Researcher: The target is a TetR family transcriptional regulator from Streptococcus sobrinus.

Target sequence: MTLDIRQEIEEALFDLLAVRKSLKTISIAELSEHAQVSRRTFYRYYTSKERVLTAYIDRLLDNYFRQIQTIELTDFENIICFFMDYWTKEAERMKVLQEAELLGLVPNRFYKSLTKFRDIIVNTPWHPDNQDSKQLIYDSRYLVGGLYSILDEWLRCDYPEMDVEEITRLALKASRRMR

Starting minibinder: DDDTEGLTPEELRAKEAKERKKYAPDVPDDAGTEEALYNDDDLLGLTAEEYPKSEAGKYFFNFLILLYFYFFLFS

The two are predicted to dock like this:
Amino acid sequence: MTLDIRQEIEEALFDLLAVRKSLKTISIAELSEHAQVSRRTFYRYYTSKERVLTAYIDRLLDNYFRQIQTIELTDFENIICFFMDYWTKEAERMKVLQEAELLGLVPNRFYKSLTKFRDIIVNTPWHPDNQDSKQLIYDSRYLVGGLYSILDEWLRCDYPEMDVEEITRLALKASRRMR
Amino acid sequence: DDDTEGLTPEELRAKEAKERKKYAPDVPDDAGTEEALYNDDDLLGLTAEEYPKSEAGKYFFNFLILLYFYFFLFS
């Protein structure tokens, strides 16, 4: 069994963030102490405490994009159900981010991925008759923004009392009403 | 307690910027700011040129194709 220093540092960050509710006030010294690593060891893996957080979020998003490849192409609501299932499994940590006013970083990292592909998207004929390729960009931002807002509301007001089935039902209903 | 107790966030950032140069001198000077947190363009440690060519970028692009077909087929 191999010790995973990155996971220990990540876990320490979330432990401290849950108490402090602010990233700015957490020192690398105390983060390293909590993770039971030296500061030199910390800097071998991360340039800053902020990089610990962005690395975590990037990994979650990458895993999300890999896993959604496996859903059946049956209807649009499968995307919403998969989103809710995936992100509610991370609800404890998402709540920590929400209380620290950092939950917005999650969609921010998605938007950065989208931006990296903007030129490719704009120059790709997504429609059979080569219509406006920018539509995908705006549709994606609308969907992600809406789902993030629903997650944020649930974490702030109804977690953990409202279970996954109920919040998913509300998200699906909201989606139907907007179409 | 430790030498970070009582520091403002700005003082802590300045102290840690100096510490970072000691342990990781090749890192850009603006690392570890909250502004850098939201403006960091490196995804999974990959630059803007590297990410679209990577396996991770491929999965992201396939997700966009999936969204396109869901929007097209079911809307």

Modeller: The structures and binding effects described here, however plausible, are computed rather than measured.

Researcher: Is it true that Tyr23Phe+Glu34Met in the binder would leave binding unaffected?

Modeller: Yes, predicted binding is essentially unaffected, so the starting design remains the current lead. In the first helix, Phe23 keeps a ring against target Arg40 and Tyr43 but loses Arg39. In the second, Met34 gives up the salt bridge to target Lys24. Both lost contacts seem dispensable.

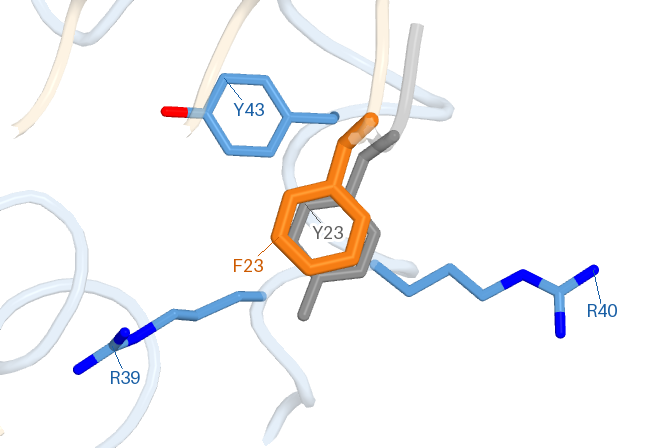
Tyr23Phe, with the old side chain gray, the new one orange, and target Arg39, Arg40 and Tyr43 blue. The close-ups each come from a single predicted structure, whose polar contacts are dashed; the text goes by what most predictions agree on, which may be fewer bonds.

Researcher: Will the target be bound less tightly after Phe71Thr?

Modeller: No, about equally tightly in the predictions, and the change is dropped. Phe71, in the binder's third helix, rests against target Phe76, Asp139 and Leu143, whereas threonine only grazes Asp139. Binder Leu67 gains contact with target Ser140, which may compensate.

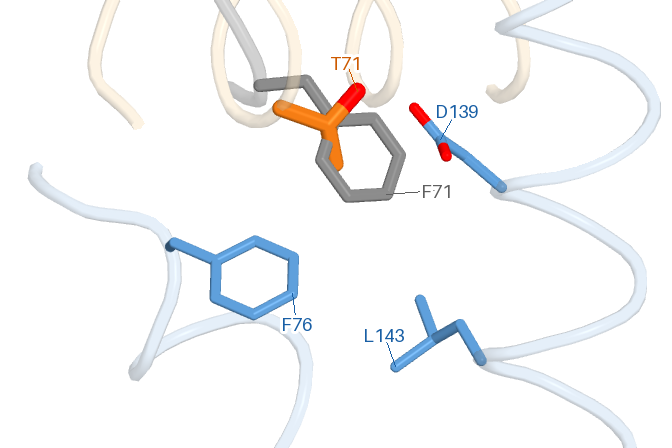
Phe71Thr beside target Phe76, Asp139 and Leu143.

Researcher: Does the Ala56Tyr candidate show enhanced affinity over the current lead?

Modeller: No, predicted affinity is diminished. This third-helix alanine hardly reaches target Asp62 and Arg66. Tyrosine meets target Leu61, Asp62 and Phe65 and hydrogen-bonds to Ser113, but binder Phe63 and Tyr70 lose target Tyr64 and Leu73, respectively. Despite further gains elsewhere, the bulk may disturb how the helix sits.

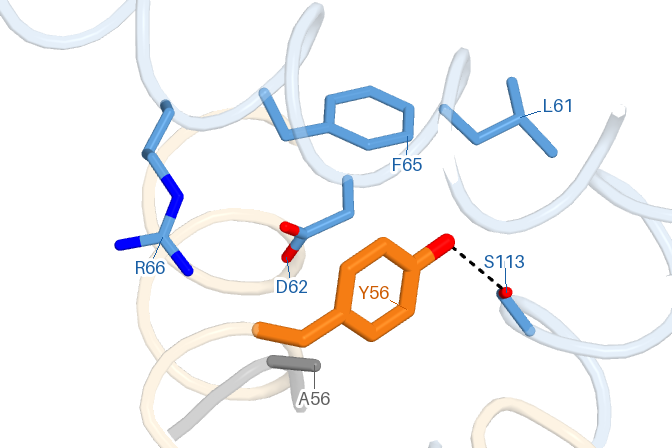
Ala56Tyr among target Leu61, Asp62, Phe65, Arg66 and Ser113.

Researcher: True or false: Asp41Tyr would cost the binder some of its binding.

Modeller: False; modelled binding is retained, and the current lead stays. This loop position loses its salt bridge to target Lys112 and backbone hydrogen bond to Lys116, and binder Asp40 loses its links too. A new backbone hydrogen bond from binder Asn39 to target Lys112 may partly offset that.

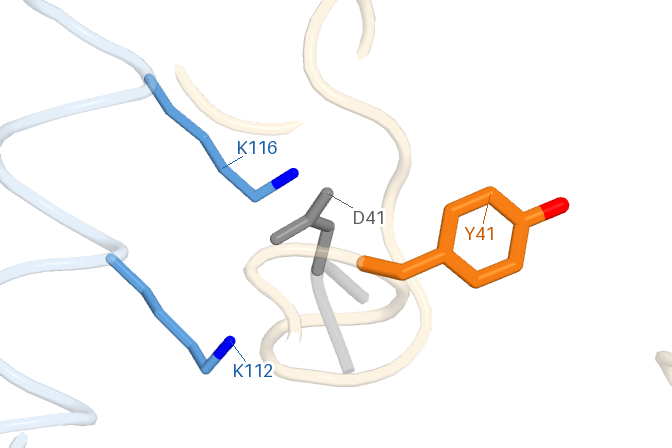
Asp41Tyr near target Lys112 and Lys116.

Researcher: Would Leu12Ile+Tyr70Asn likely compromise the binder's hold?

Modeller: Unlikely; the predicted hold stays about the same, and neither change is kept. Ile12 touches target Ser27 as leucine does. Asn70 keeps target Ile79 but loses Leu73, Asp75 and Phe76, suggesting that a ring this far along the third helix is optional.

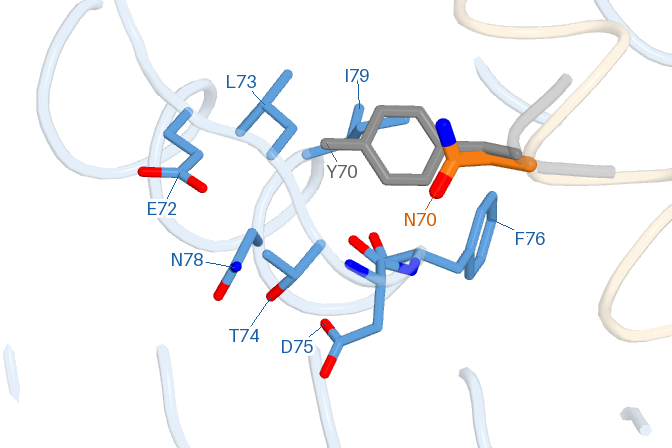
Tyr70Asn with target residues including Leu73, Asp75, Phe76 and Ile79.

Researcher: Should I expect Leu44Phe+Phe63Glu to boost binding?

Modeller: No, expect a decline. Phe44 preserves the loop's contacts with target Asp58 and Asp62. In the third helix, Glu63 keeps target Phe65 and Ile68 but loses Tyr64 and Phe110. Placing a charge among hydrophobic residues is the likelier cause, though neither change is tested alone.

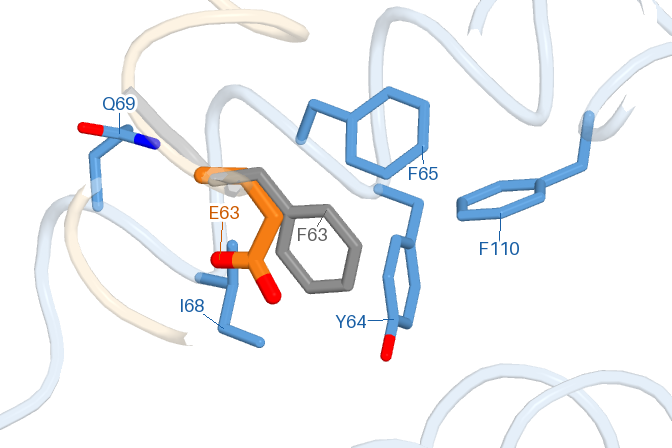
Phe63Glu among target Tyr64, Phe65, Ile68, Gln69 and Phe110.

Researcher: Is it true that Phe60Gln would leave binding unaffected?

Modeller: No, binding is predicted to drop. Binder Phe60 nestles among target Phe65, Phe110, Ser113, Leu114 and Phe117. Glutamine hydrogen-bonds to that serine but loses Phe110 and Leu114, while binder Tyr51 loses its own bond to the serine. A polar contact apparently cannot replace the ring's hydrophobic fit.

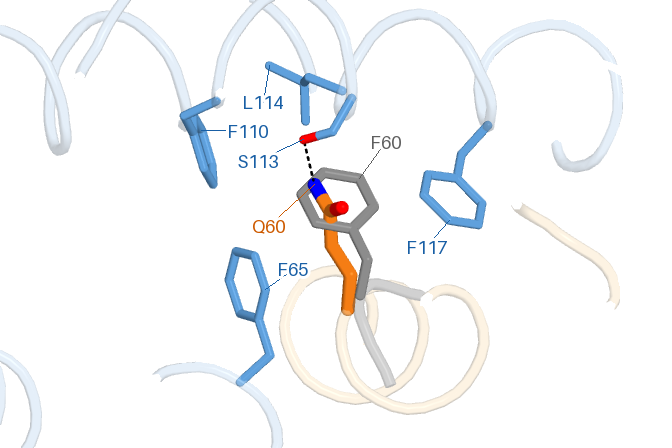
Phe60Gln among target Phe65, Phe110, Ser113, Leu114 and Phe117.

Researcher: Will the target be bound less tightly after Gly32Gln?

Modeller: No, about equally tightly as modelled, so glycine stays. This loop residue only brushes target Ser48 and Glu50. Glutamine lies against target Glu50 and Arg51, but the extra contact brings no evident benefit.

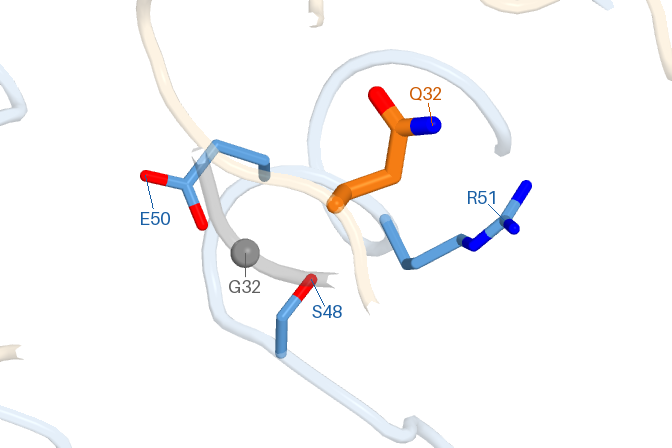
Gly32Gln near target Ser48, Glu50 and Arg51.

Researcher: Does the Tyr51Gln candidate show enhanced affinity over the current lead?

Modeller: No, predicted affinity is greatly diminished. From the binder's loop, Tyr51 hydrogen-bonds to target Ser113 and lies against Lys116 and Phe117. The glutamine candidate cannot be placed reliably on the target, so its contacts are unknown. Tyrosine's combination of ring and hydroxyl probably anchors this loop.

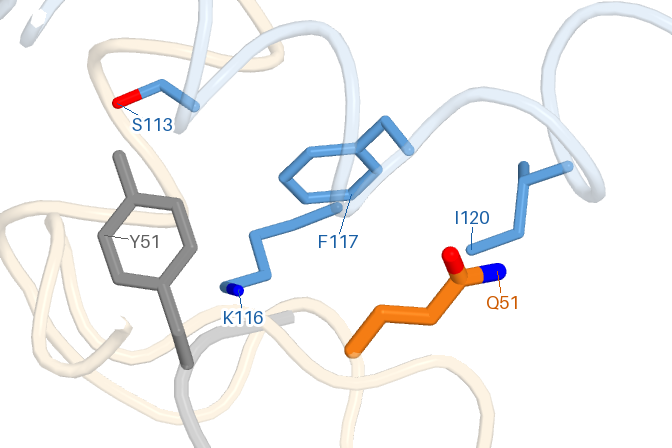
Tyr51Gln laid onto the earlier design's pose, with target Ser113, Lys116, Phe117 and Ile120.

Researcher: True or false: Leu43Val would cost the binder some of its binding.

Modeller: False; it gains predicted binding and becomes the current lead. In the loop, leucine touches target Lys112, Ser113 and Lys116, while valine keeps only the lysines. The shorter, branched side chain may suit the loop's shape, but the contacts do not explain the gain.

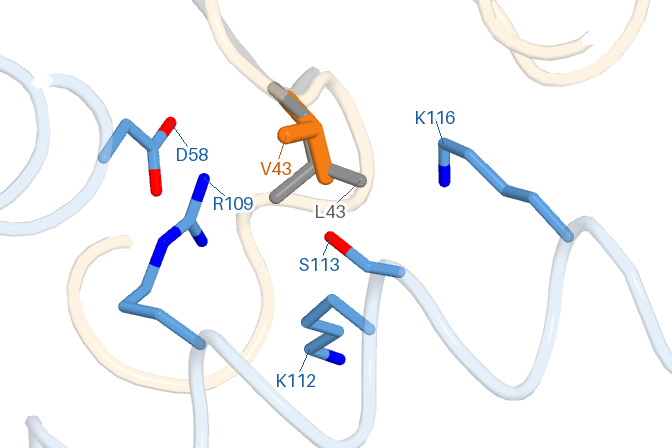
Leu43Val with target Asp58, Arg109, Lys112, Ser113 and Lys116.

Researcher: Would Ile65Lys+Phe74Leu likely compromise the binder's hold?

Modeller: Unlikely; the computed hold is similar, and the pair is set aside. Lys65 still leans on target Trp126, plausibly through its hydrocarbon stem. Near the binder's tip, Leu74 loses the ring's contact with target Phe76 and finds no lasting replacement.

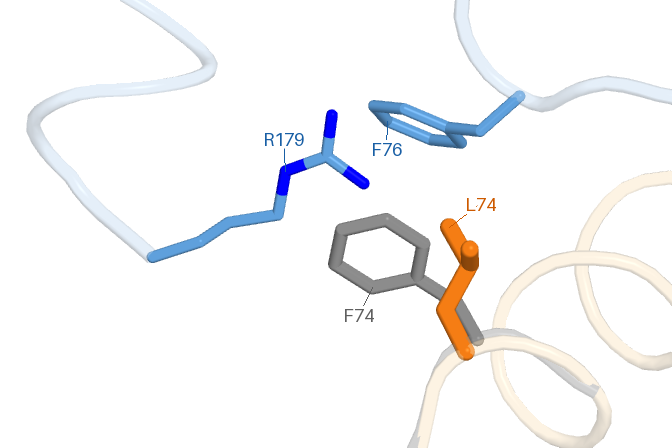
Phe74Leu near target Phe76 and Arg179.

Researcher: Should I expect Tyr38Trp+Asp41Gly to boost binding?

Modeller: Yes, a boost is predicted, and both join Val43 in the current lead. In the second helix, Trp38 keeps tyrosine's contacts with target Leu105, Asn108 and Lys112, adding Gly104 and a backbone hydrogen bond to Asn108. Gly41 loses the salt bridge to target Lys112 but keeps the backbone bond to Lys116. The broader ring, a more flexible loop, or both could be responsible.

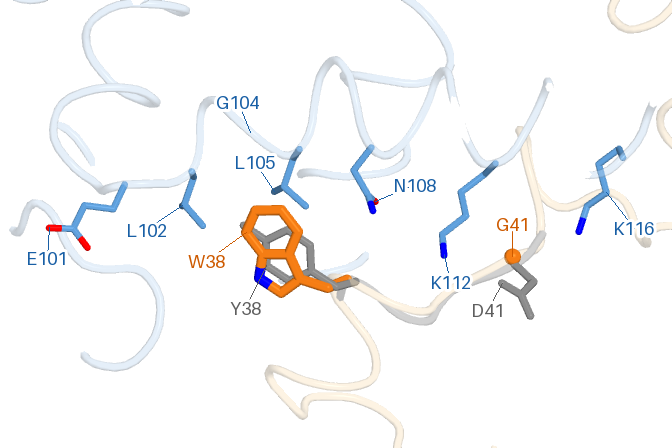
Tyr38Trp+Asp41Gly with target residues including Gly104, Leu105, Asn108, Lys112 and Lys116.

Researcher: Is it true that Gly32Gln would leave binding unaffected in this current lead?

Modeller: No, predicted binding drops. Glycine still skims target Ser48 and Glu50, but glutamine now finds no stable partner. It may restrict the loop in both backgrounds, with compensating contacts only in the earlier one.

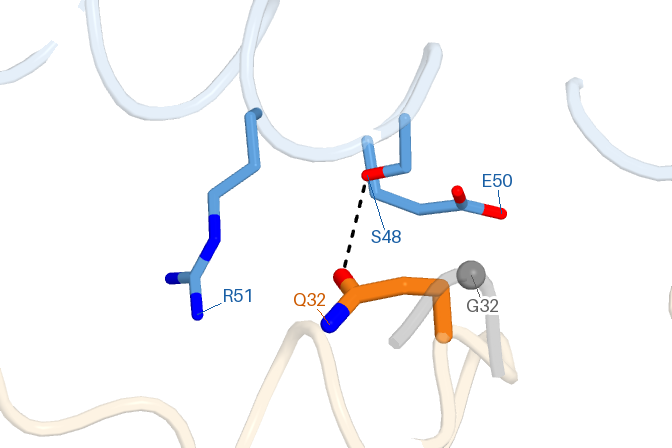
Gly32Gln beside target Ser48, Glu50 and Arg51.

Researcher: Will the target be bound less tightly after Asp40Ser?

Modeller: No, it is expected to be held about equally tightly, so aspartate stays. Serine loses the salt bridge to target Arg51 but keeps the backbone hydrogen bond to Arg109. The charge at this loop position appears unnecessary.

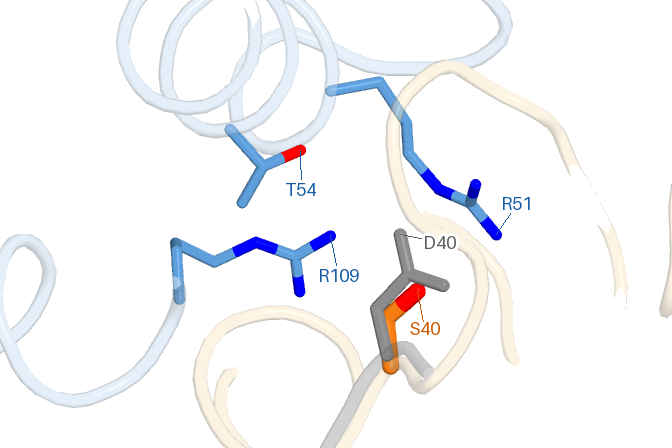
Asp40Ser with target Arg51, Thr54 and Arg109.

Researcher: Does the Ala24Tyr candidate show enhanced affinity over the current lead?

Modeller: Yes, predicted affinity is enhanced, and the change is kept. Just past the first helix, alanine makes no consistent contact. Tyrosine reaches target Tyr43 and Thr47 and hydrogen-bonds to the former's backbone. That probably outweighs the packing lost between binder Glu19 and target Arg39, and between binder Val27 and target Thr47.

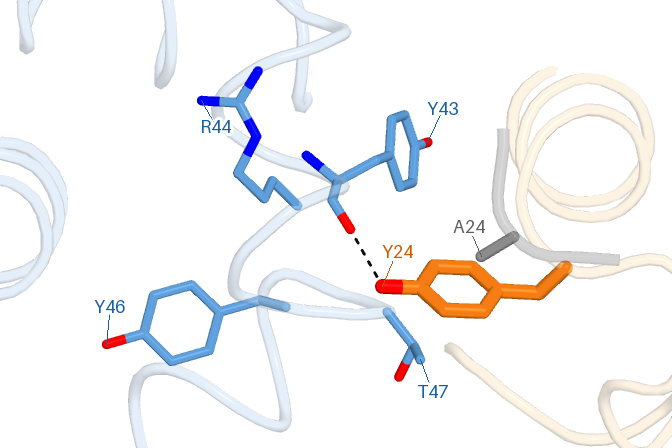
Ala24Tyr beside target Tyr43, Arg44, Tyr46 and Thr47.

Researcher: Which design is best overall?

Modeller: The one carrying Ala24Tyr+Tyr38Trp+Asp41Gly+Leu43Val. It is predicted to bind far better than the start, with a confidently modelled interface.

Final sequence: DDDTEGLTPEELRAKEAKERKKYYPDVPDDAGTEEALWNDGDVLGLTAEEYPKSEAGKYFFNFLILLYFYFFLFS

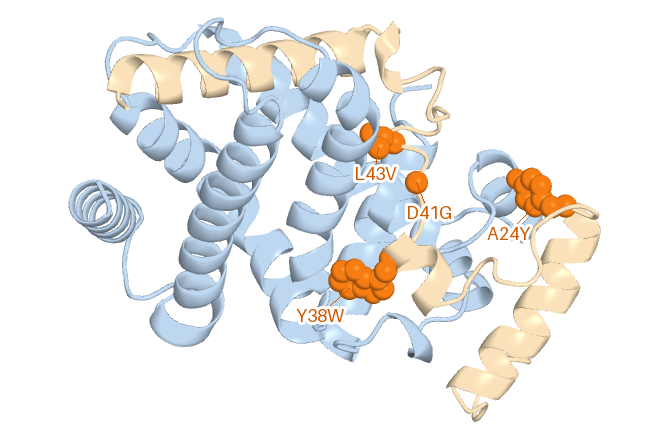
The final complex, with the target pale blue, the binder pale orange, and side chains that differ from the start as orange spheres.

Researcher: What does this target want from a binder?

Modeller: The predictions favor aromatic anchors: binder Tyr51 against target Ser113 and Phe117, and binder Phe60, probably with Phe63, on the hydrophobic surface around target Phe65 and Phe110. Elsewhere in the binder, they favor tyrosine at 24 for packing and hydrogen bonding, compact valine at 43, and tryptophan at 38 paired with glycine at 41.

They argue against glutamine at binder positions 51 and 60, bulk at 56, and probably negative charge at 63. Glycine is safer at 32, where glutamine's effect depends on the background. The binder's rings at 70, 71 and 74 and salt bridges from 34, 40 and 41 each seem expendable, and extra contacts alone do not ensure better predicted binding.